Engineer: The target is a translation initiation factor from the Terrabacteria group, possibly a single domain of it: MKRSRWTDRRVVYSTDPEPEPPCPTCGQRPCVCQASSPPPSEQTVRIGIERKHRRGKTVTVISGLRLPVAELRQLGKSLRRLCGAGGTVKKGVIEVQGDHRERIAQTLRERGYRVKVIQS

The starting nanobody, numbered sequentially along the chain, is: QVQLVESGGGLVQSGDSLRLSCTASGRSIYLFSMGWYRQAPGKRRELVADISYSDSTDYADSVKGRFTISRDNTKDTVYLQMNSLKPEDTAVYYCNANNFLREENYWGKGTQVTVSS

Predicted structure:
Amino acid sequence: MKRSRWTDRRVVYSTDPEPEPPCPTCGQRPCVCQASSPPPSEQTVRIGIERKHRRGKTVTVISGLRLPVAELRQLGKSLRRLCGAGGTVKKGVIEVQGDHRERIAQTLRERGYRVKVIQS
Amino acid sequence: QVQLVESGGGLVQSGDSLRLSCTASGRSIYLFSMGWYRQAPGKRRELVADISYSDSTDYADSVKGRFTISRDNTKDTVYLQMNSLKPEDTAVYYCNANNFLREENYWGKGTQVTVSS
Repeated sequence: MKRSRWTDRRVVYSTDPEPEPPCPTCGQRPCVCQASSPPPSEQTVRIGIERKHRRGKTVTVISGLRLPVAELRQLGKSLRRLCGAGGTVKKGVIEVQGDHRERIAQTLRERGYRVKVIQS
Repeated sequence: QVQLVESGGGLVQSGDSLRLSCTASGRSIYLFSMGWYRQAPGKRRELVADISYSDSTDYADSVKGRFTISRDNTKDTVYLQMNSLKPEDTAVYYCNANNFLREENYWGKGTQVTVSS
């Protein structure tokens, strides 16, 4: 793989620590530039439902949040409490059991996010 | 856009195994739900198995215990391991990729599976 304009290199499948240079912008190892959040108004969040398994379970799925993992988990807990439902956070996606699209969309819009609600 | 290419079909005998592969190109399938459907002559296309973006799986009753769906997102590939094949499994098998949050749905061209007695 070619390292294009960036000086970082990635070492995988090694027991050694990854030998990444410090980020030229933030100076950290590893880089935390992508860990910092853009403002909510610059984030487009998509909210839809997915039925898991044939038992017809409905799960509200929230994607497009560009937040550090800790903040994403805190938001997930807040949304689960708001909806009185279980759920999880994985692969950068928040899941809340049940169909809570309207309530979650309202809450995220109040926090300044751009929200698209998927009706199907 | 996403192109899906199925492979691994063929002619086998009852009781045999086959492994189907479906490789996506154009974009990563990381947040896609993937599925296998089949269509026998004179019948409607039916779901065989699917695997969600979060790796949750579901199967048609007729294939449970015999077929296994899996995915490898690093290769943008979904698999269908088909064991204990029966003549009634004969069909064209189609790969499907769906990202419902972006309202995207793609189909492969299909691969023929024929199981003789």

Analyst: Every structure and binding effect here is computed rather than measured.

Engineer: What do Y53W and D58N do in the binder's CDR2?

Analyst: They are predicted to be severely damaging. Tyr53 hydrogen-bonds to the target's Lys91 and Glu95 and rests on Val93, while Asp58 forms a salt bridge with the target's Arg54. Tryptophan lacks the hydroxyl and asparagine the charge, so either could matter, but no reliable pose emerges to distinguish them.

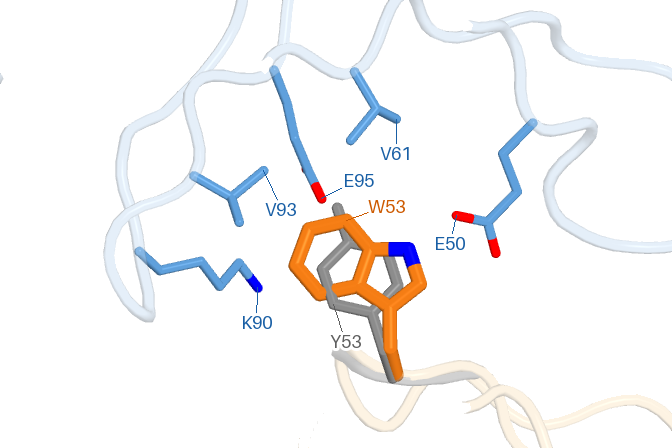
Y53W near the target's Val93 and Glu95, with the old side chain gray, the new one orange and target residues blue. The close-ups each come from a single predicted structure, whose polar contacts are dashed; the description keeps to bonds found in a majority of the models.

Engineer: What about Y53F, S54N and F100S?

Analyst: Binding is predicted to weaken sharply, with no dependable placement. Phe53 lacks the hydroxyl that probably reaches the target's Glu95, Asn54 replaces a serine bonded to its Lys52, and Ser100 gives up a ring lying across its Gly48, Ile49, Glu50 and Val61. Any of these could contribute.

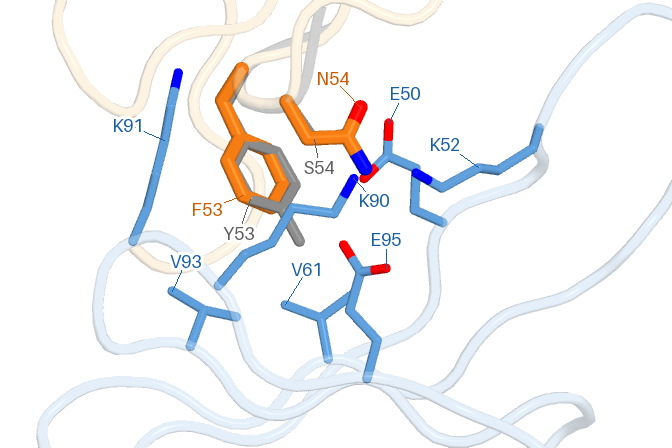
Y53F and S54N near the target's Lys52, Lys90 and Glu95.

Engineer: And S56R, D58N and R102E?

Analyst: This design is predicted to be very damaging. Glu102 might seem a better neighbor than arginine for the target's Arg46. However, Asp58 loses its charge, and Ser56, which grazes the target's Lys52 and His53, becomes a cation in a basic region. The pose is too uncertain to assign blame.

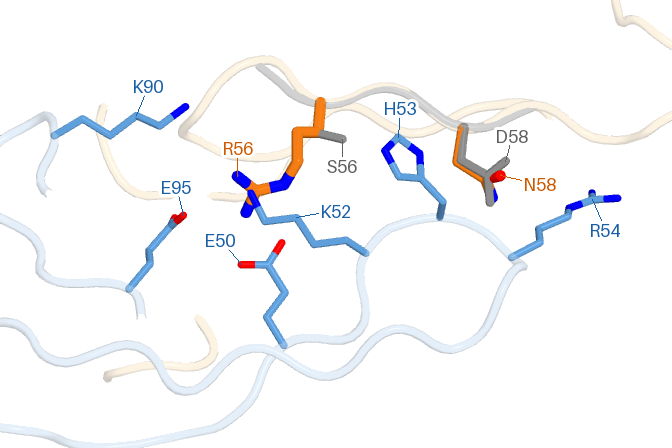
S56R and D58N near the target's Lys52, His53 and Arg54.

Engineer: How do Y30L in CDR1 and S52W in CDR2 fare?

Analyst: They are predicted to be tolerated. Leu30 keeps tyrosine's contact with the target's Lys91 and adds Pro22. Where Ser52 only brushed the target's Glu50, tryptophan lies against Glu50 and Lys52 and hydrogen-bonds to Glu95. The binder shifts, gaining a salt bridge from Asp61 to the target's Arg55 but losing Asp58's bridge and some Phe100 packing. Gains and losses seem to cancel, and the starting design remains the incumbent.

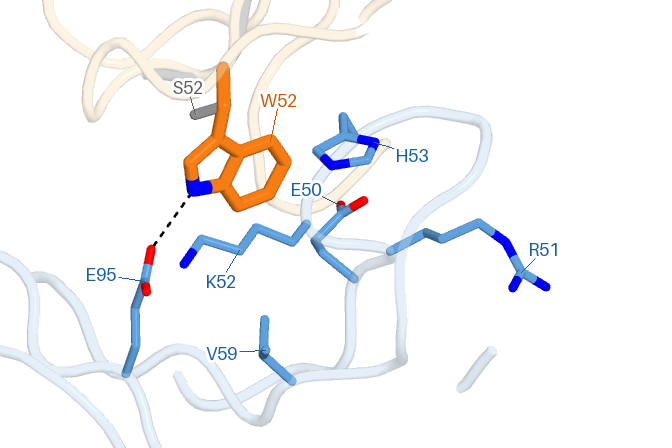
S52W near the target's Glu50, Lys52 and Glu95.

Engineer: What happens with T57N, D58Y and F100L?

Analyst: Weaker binding is predicted. Thr57 has a backbone bond to the target's His53, which asparagine could in principle keep. Tyr58 cannot form a salt bridge, and Leu100 offers less surface to the target's Gly48–Glu50 strand. With no trustworthy pose, these remain possibilities.

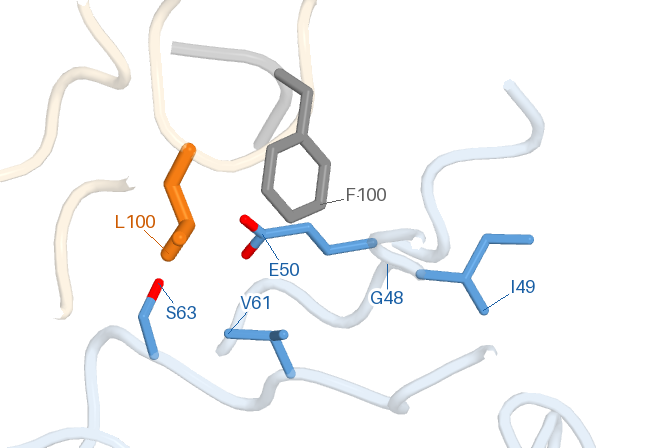
F100L near the target's Gly48, Ile49, Glu50 and Val61.

Engineer: And T57S alone?

Analyst: The prediction is essentially neutral, so the incumbent stays. Position 57 goes from a backbone bond with the target's His53 to a glancing contact, and the binder's Arg102 stops packing against the target's Arg46. Neither interaction appears essential.

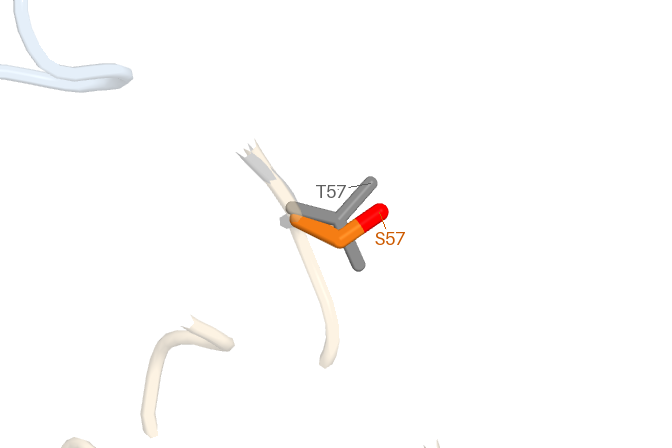
T57S in the binder's CDR2.

Engineer: What of Y30Q and L31F in CDR1, with R102Y in CDR3?

Analyst: Together they are predicted to be damaging, and their placement is uncertain. Gln30 removes a ring from the target's Lys91, and Phe31 adds bulk where leucine just reaches its Val93. Tyr102 removes a like charge beside the target's Arg46, but any benefit is hidden.

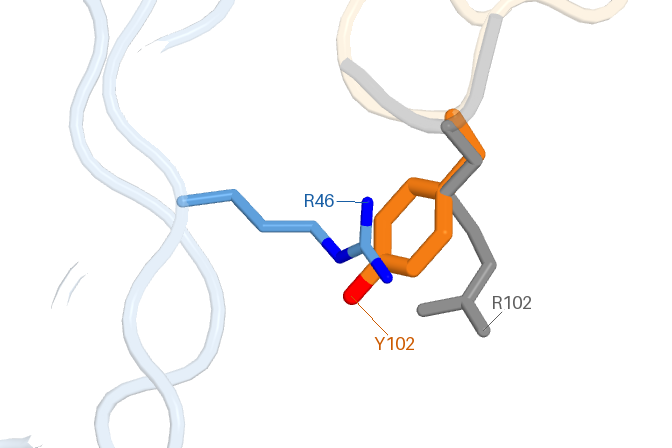
R102Y beside the target's Arg46.

Engineer: How about D58N with L101I?

Analyst: A large loss of binding is predicted, without a credible pose. Leu101 sits on the target's Arg46, Ile47, Gly48 and Val61, where isoleucine's branch near the backbone might fit poorly. Every design with D58N so far fares badly, which casts suspicion on it, though it never appears alone.

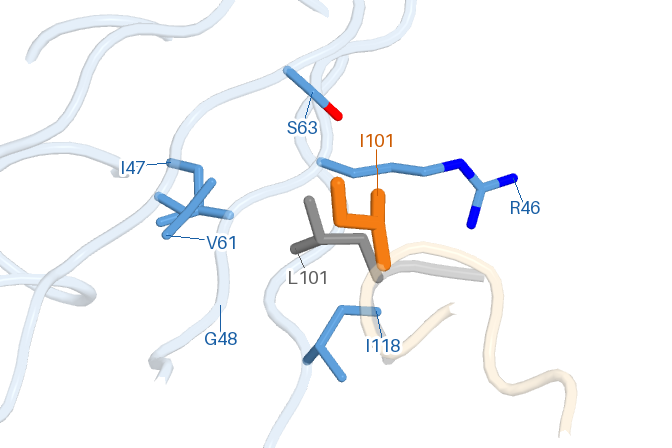
L101I near the target's Arg46, Gly48 and Val61.

Engineer: What do N98D, F100V and L101F do in CDR3?

Analyst: They are predicted to strengthen binding, making this the new incumbent. Position 98 has no lasting contact either way. Val100 only skims the strands that phenylalanine covered, while Phe101 spreads over the target's Arg46, Val61, Ile62, Ser63 and Val93. The binder moves, bonding Ser33 to the target's Glu50 and bringing Asp50 and Ser52 against its His53. Tyr53's backbone bond goes, as do links from Asp58 and Tyr59 to the target's Arg54. Relocating the ring may help, and Asp58's salt bridge appears dispensable in this pose.

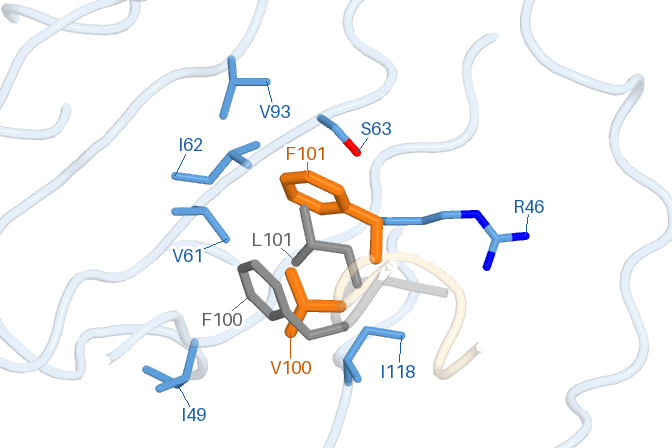
F100V and L101F near the target's Arg46, Val61, Ser63 and Val93.

Engineer: From there, what about L31M and F101T?

Analyst: The pair is predicted to be advantageous and is carried forward. Met31 packs against the target's Lys91, which leucine scarcely reached. Thr101 keeps contact with the target's Arg46, Val61 and Ser63 and adds a hydrogen bond to Ser63, suggesting that a small polar group suits this spot. As the pose adjusts, Tyr53 regains its backbone bond, Val100 settles on the target's Val61 and Glu103 pairs with its Lys116, although Asp55 loses a salt bridge to its Lys91. Neither substitution can take sole credit.

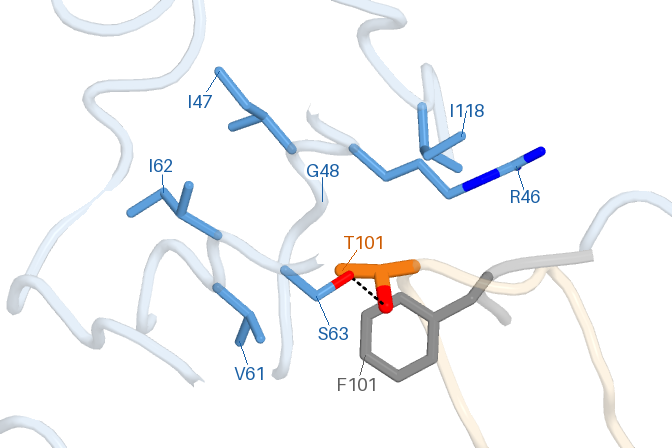
F101T near the target's Arg46, Val61 and Ser63.

Engineer: And V100I by itself?

Analyst: It is predicted to weaken binding drastically. Val100 nestles against the target's Ile49, Glu50 and Val61, and one extra carbon leaves no convincing pose. Phenylalanine fits here in the starting arrangement, so size alone is no explanation. The current pose may demand valine's particular shape.

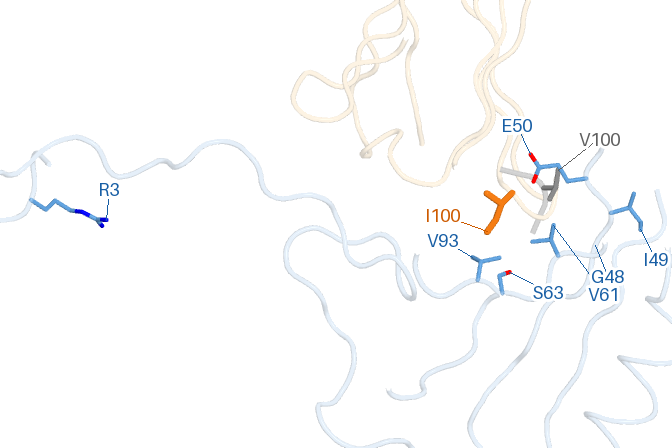
V100I near the target's Ile49, Glu50 and Val61.

Engineer: What does R102W do?

Analyst: Stronger binding is predicted, and it becomes the incumbent. Arg102 holds a positive charge near the target's Arg46, whereas tryptophan packs against that residue in a shifted pose. The gain belongs to this substitution, plausibly because it relieves repulsion and offers an aromatic face to the arginine.

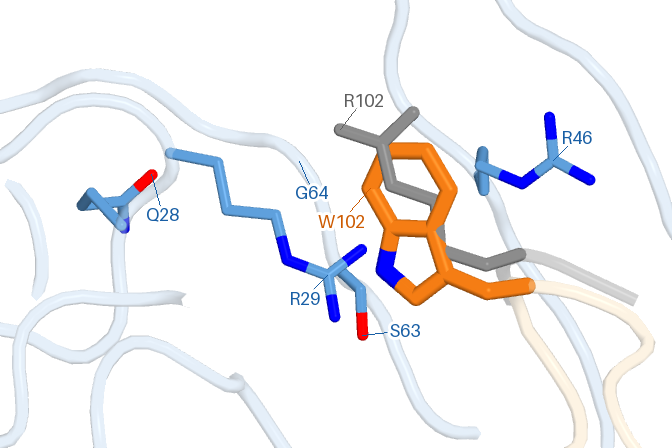
R102W near the target's Arg29 and Arg46.

Engineer: How do G26Q, S54E and S56G fare?

Analyst: They are predicted to be highly damaging. The binder's Gly26 and Ser56 have no persistent contacts, though exchanging glycines can alter loop shape. Ser54 lies against the target's Lys90, where glutamate might pair with the lysine but could be repelled by nearby Glu95. No clear pose emerges, and the contacts do not settle the cause.

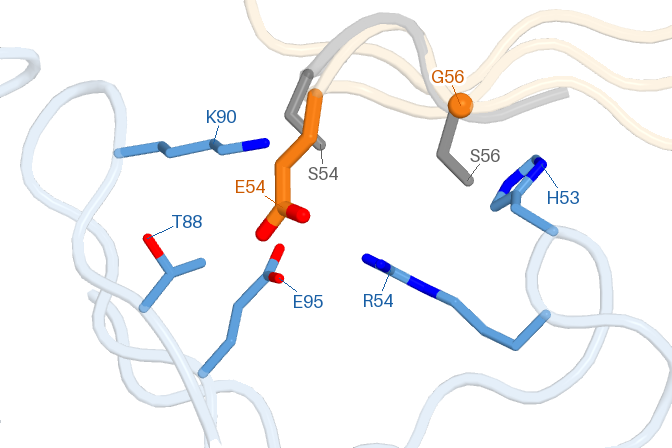
S54E and S56G near the target's Lys90 and Glu95.

Engineer: What about D50L, D58Y and W102K?

Analyst: The predicted damage is large, with no reliable placement. Asp50 lightly touches the target's Lys52 and His53, and Asp58 packs on that histidine, so two acids disappear beside a basic loop. Lys102 also trades the ring for a positive charge by the target's Arg46. Both effects could hurt.

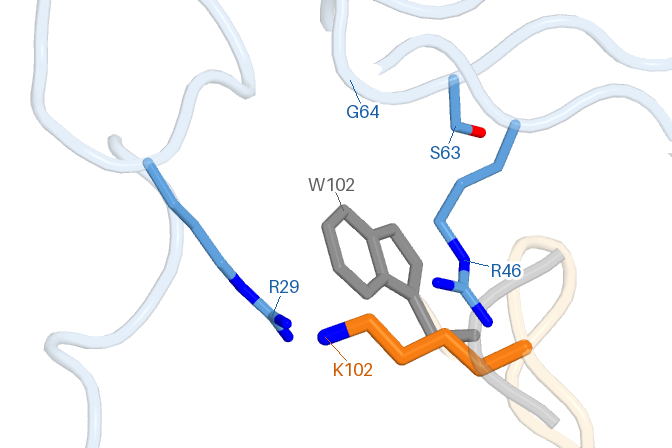
W102K near the target's Arg29 and Arg46.

Engineer: And R27K with T101K?

Analyst: Binding is predicted to become much weaker. Lys27 preserves a like charge near the target's Arg29. Lys101 looks more disruptive, replacing a threonine bonded to the target's Arg46 and Ser63 with a long cation. That is an inference, since the pose is unresolved.

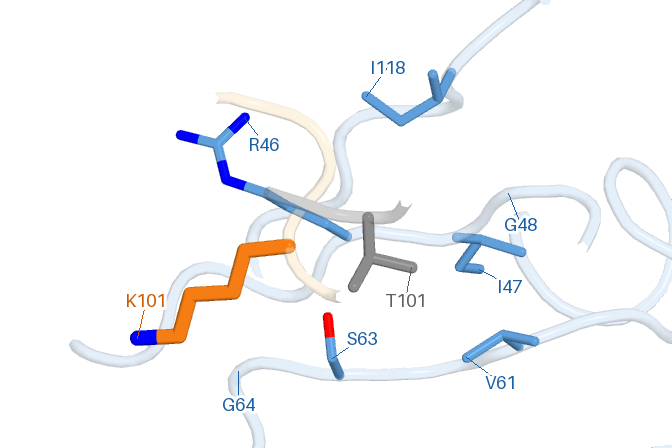
T101K near the target's Arg46, Val61 and Ser63.

Engineer: What follows from D50P and D58Q?

Analyst: These are predicted to be severely damaging, leaving the binder's position in doubt. Both acids near the target's Lys52 and His53 are again removed, and proline may also distort the binder's strand leading into CDR2.

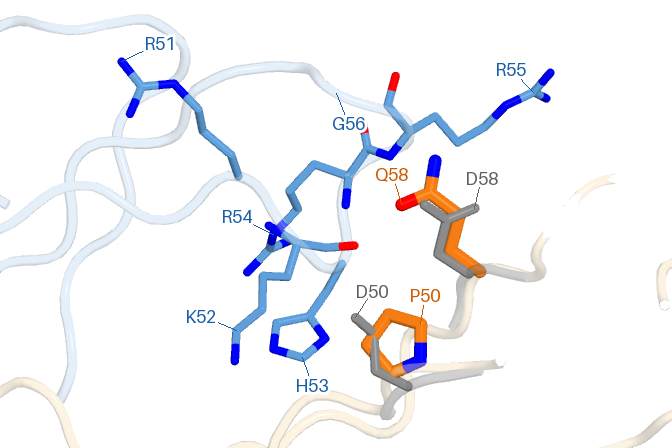
D50P and D58Q near the target's Lys52, His53 and Arg54.

Engineer: What about S28N, T57L and D98N?

Analyst: The combination is predicted to be advantageous and replaces the incumbent, restoring the original Asn98. None of these positions holds a steady target contact before or after. The pose shifts so that Tyr53 packs on the target's Glu95, while Asp50 approaches the like charge of its Glu50. Direct contacts do not explain the gain, which may come from loop shape.

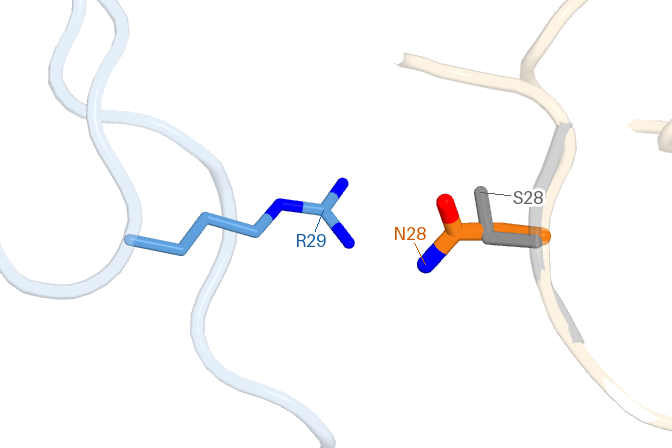
S28N near the target's Arg29.

Engineer: Which design is best overall?

Analyst: That one, with S28N, L31M, T57L, F100V, L101T and R102W relative to the start. It is predicted to bind far more strongly, with a confidently modelled interface: QVQLVESGGGLVQSGDSLRLSCTASGRNIYMFSMGWYRQAPGKRRELVADISYSDSLDYADSVKGRFTISRDNTKDTVYLQMNSLKPEDTAVYYCNANNVTWEENYWGKGTQVTVSS

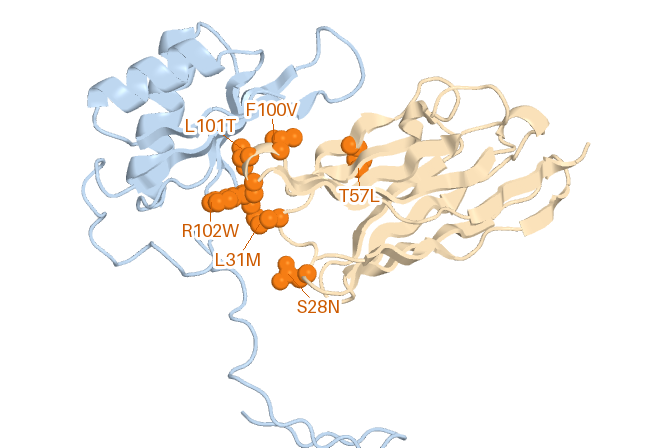
The final complex, with the target pale blue, the binder pale orange and side chains that differ from the start as orange spheres.

Engineer: So what does this target want from a binder?

Analyst: The predictions favor a CDR3 fitted closely to the target's strands. That means valine at 100 against Ile49, Glu50 and Val61, threonine at 101 bonding to Arg46 and Ser63, tryptophan at 102 on Arg46, and glutamate at 103 pairing with Arg46 and Lys116.

Elsewhere they favor keeping the binder's Tyr53 across the target's Lys91, Val93 and Glu95, with Tyr30 and Met31 packing on Lys91. The binder's small polar Ser33 and Ser54 meet the target's Glu50 and Lys90, respectively, and Asp58 lies against its Lys52–His53 loop. Binder position 57 appears permissive.

They argue against isoleucine at 100 in this pose and a positive charge facing the target's Arg46. Replacing the binder's Tyr53, Ser54, Asp50 or Asp58 also looks risky, although that evidence comes only from combined substitutions.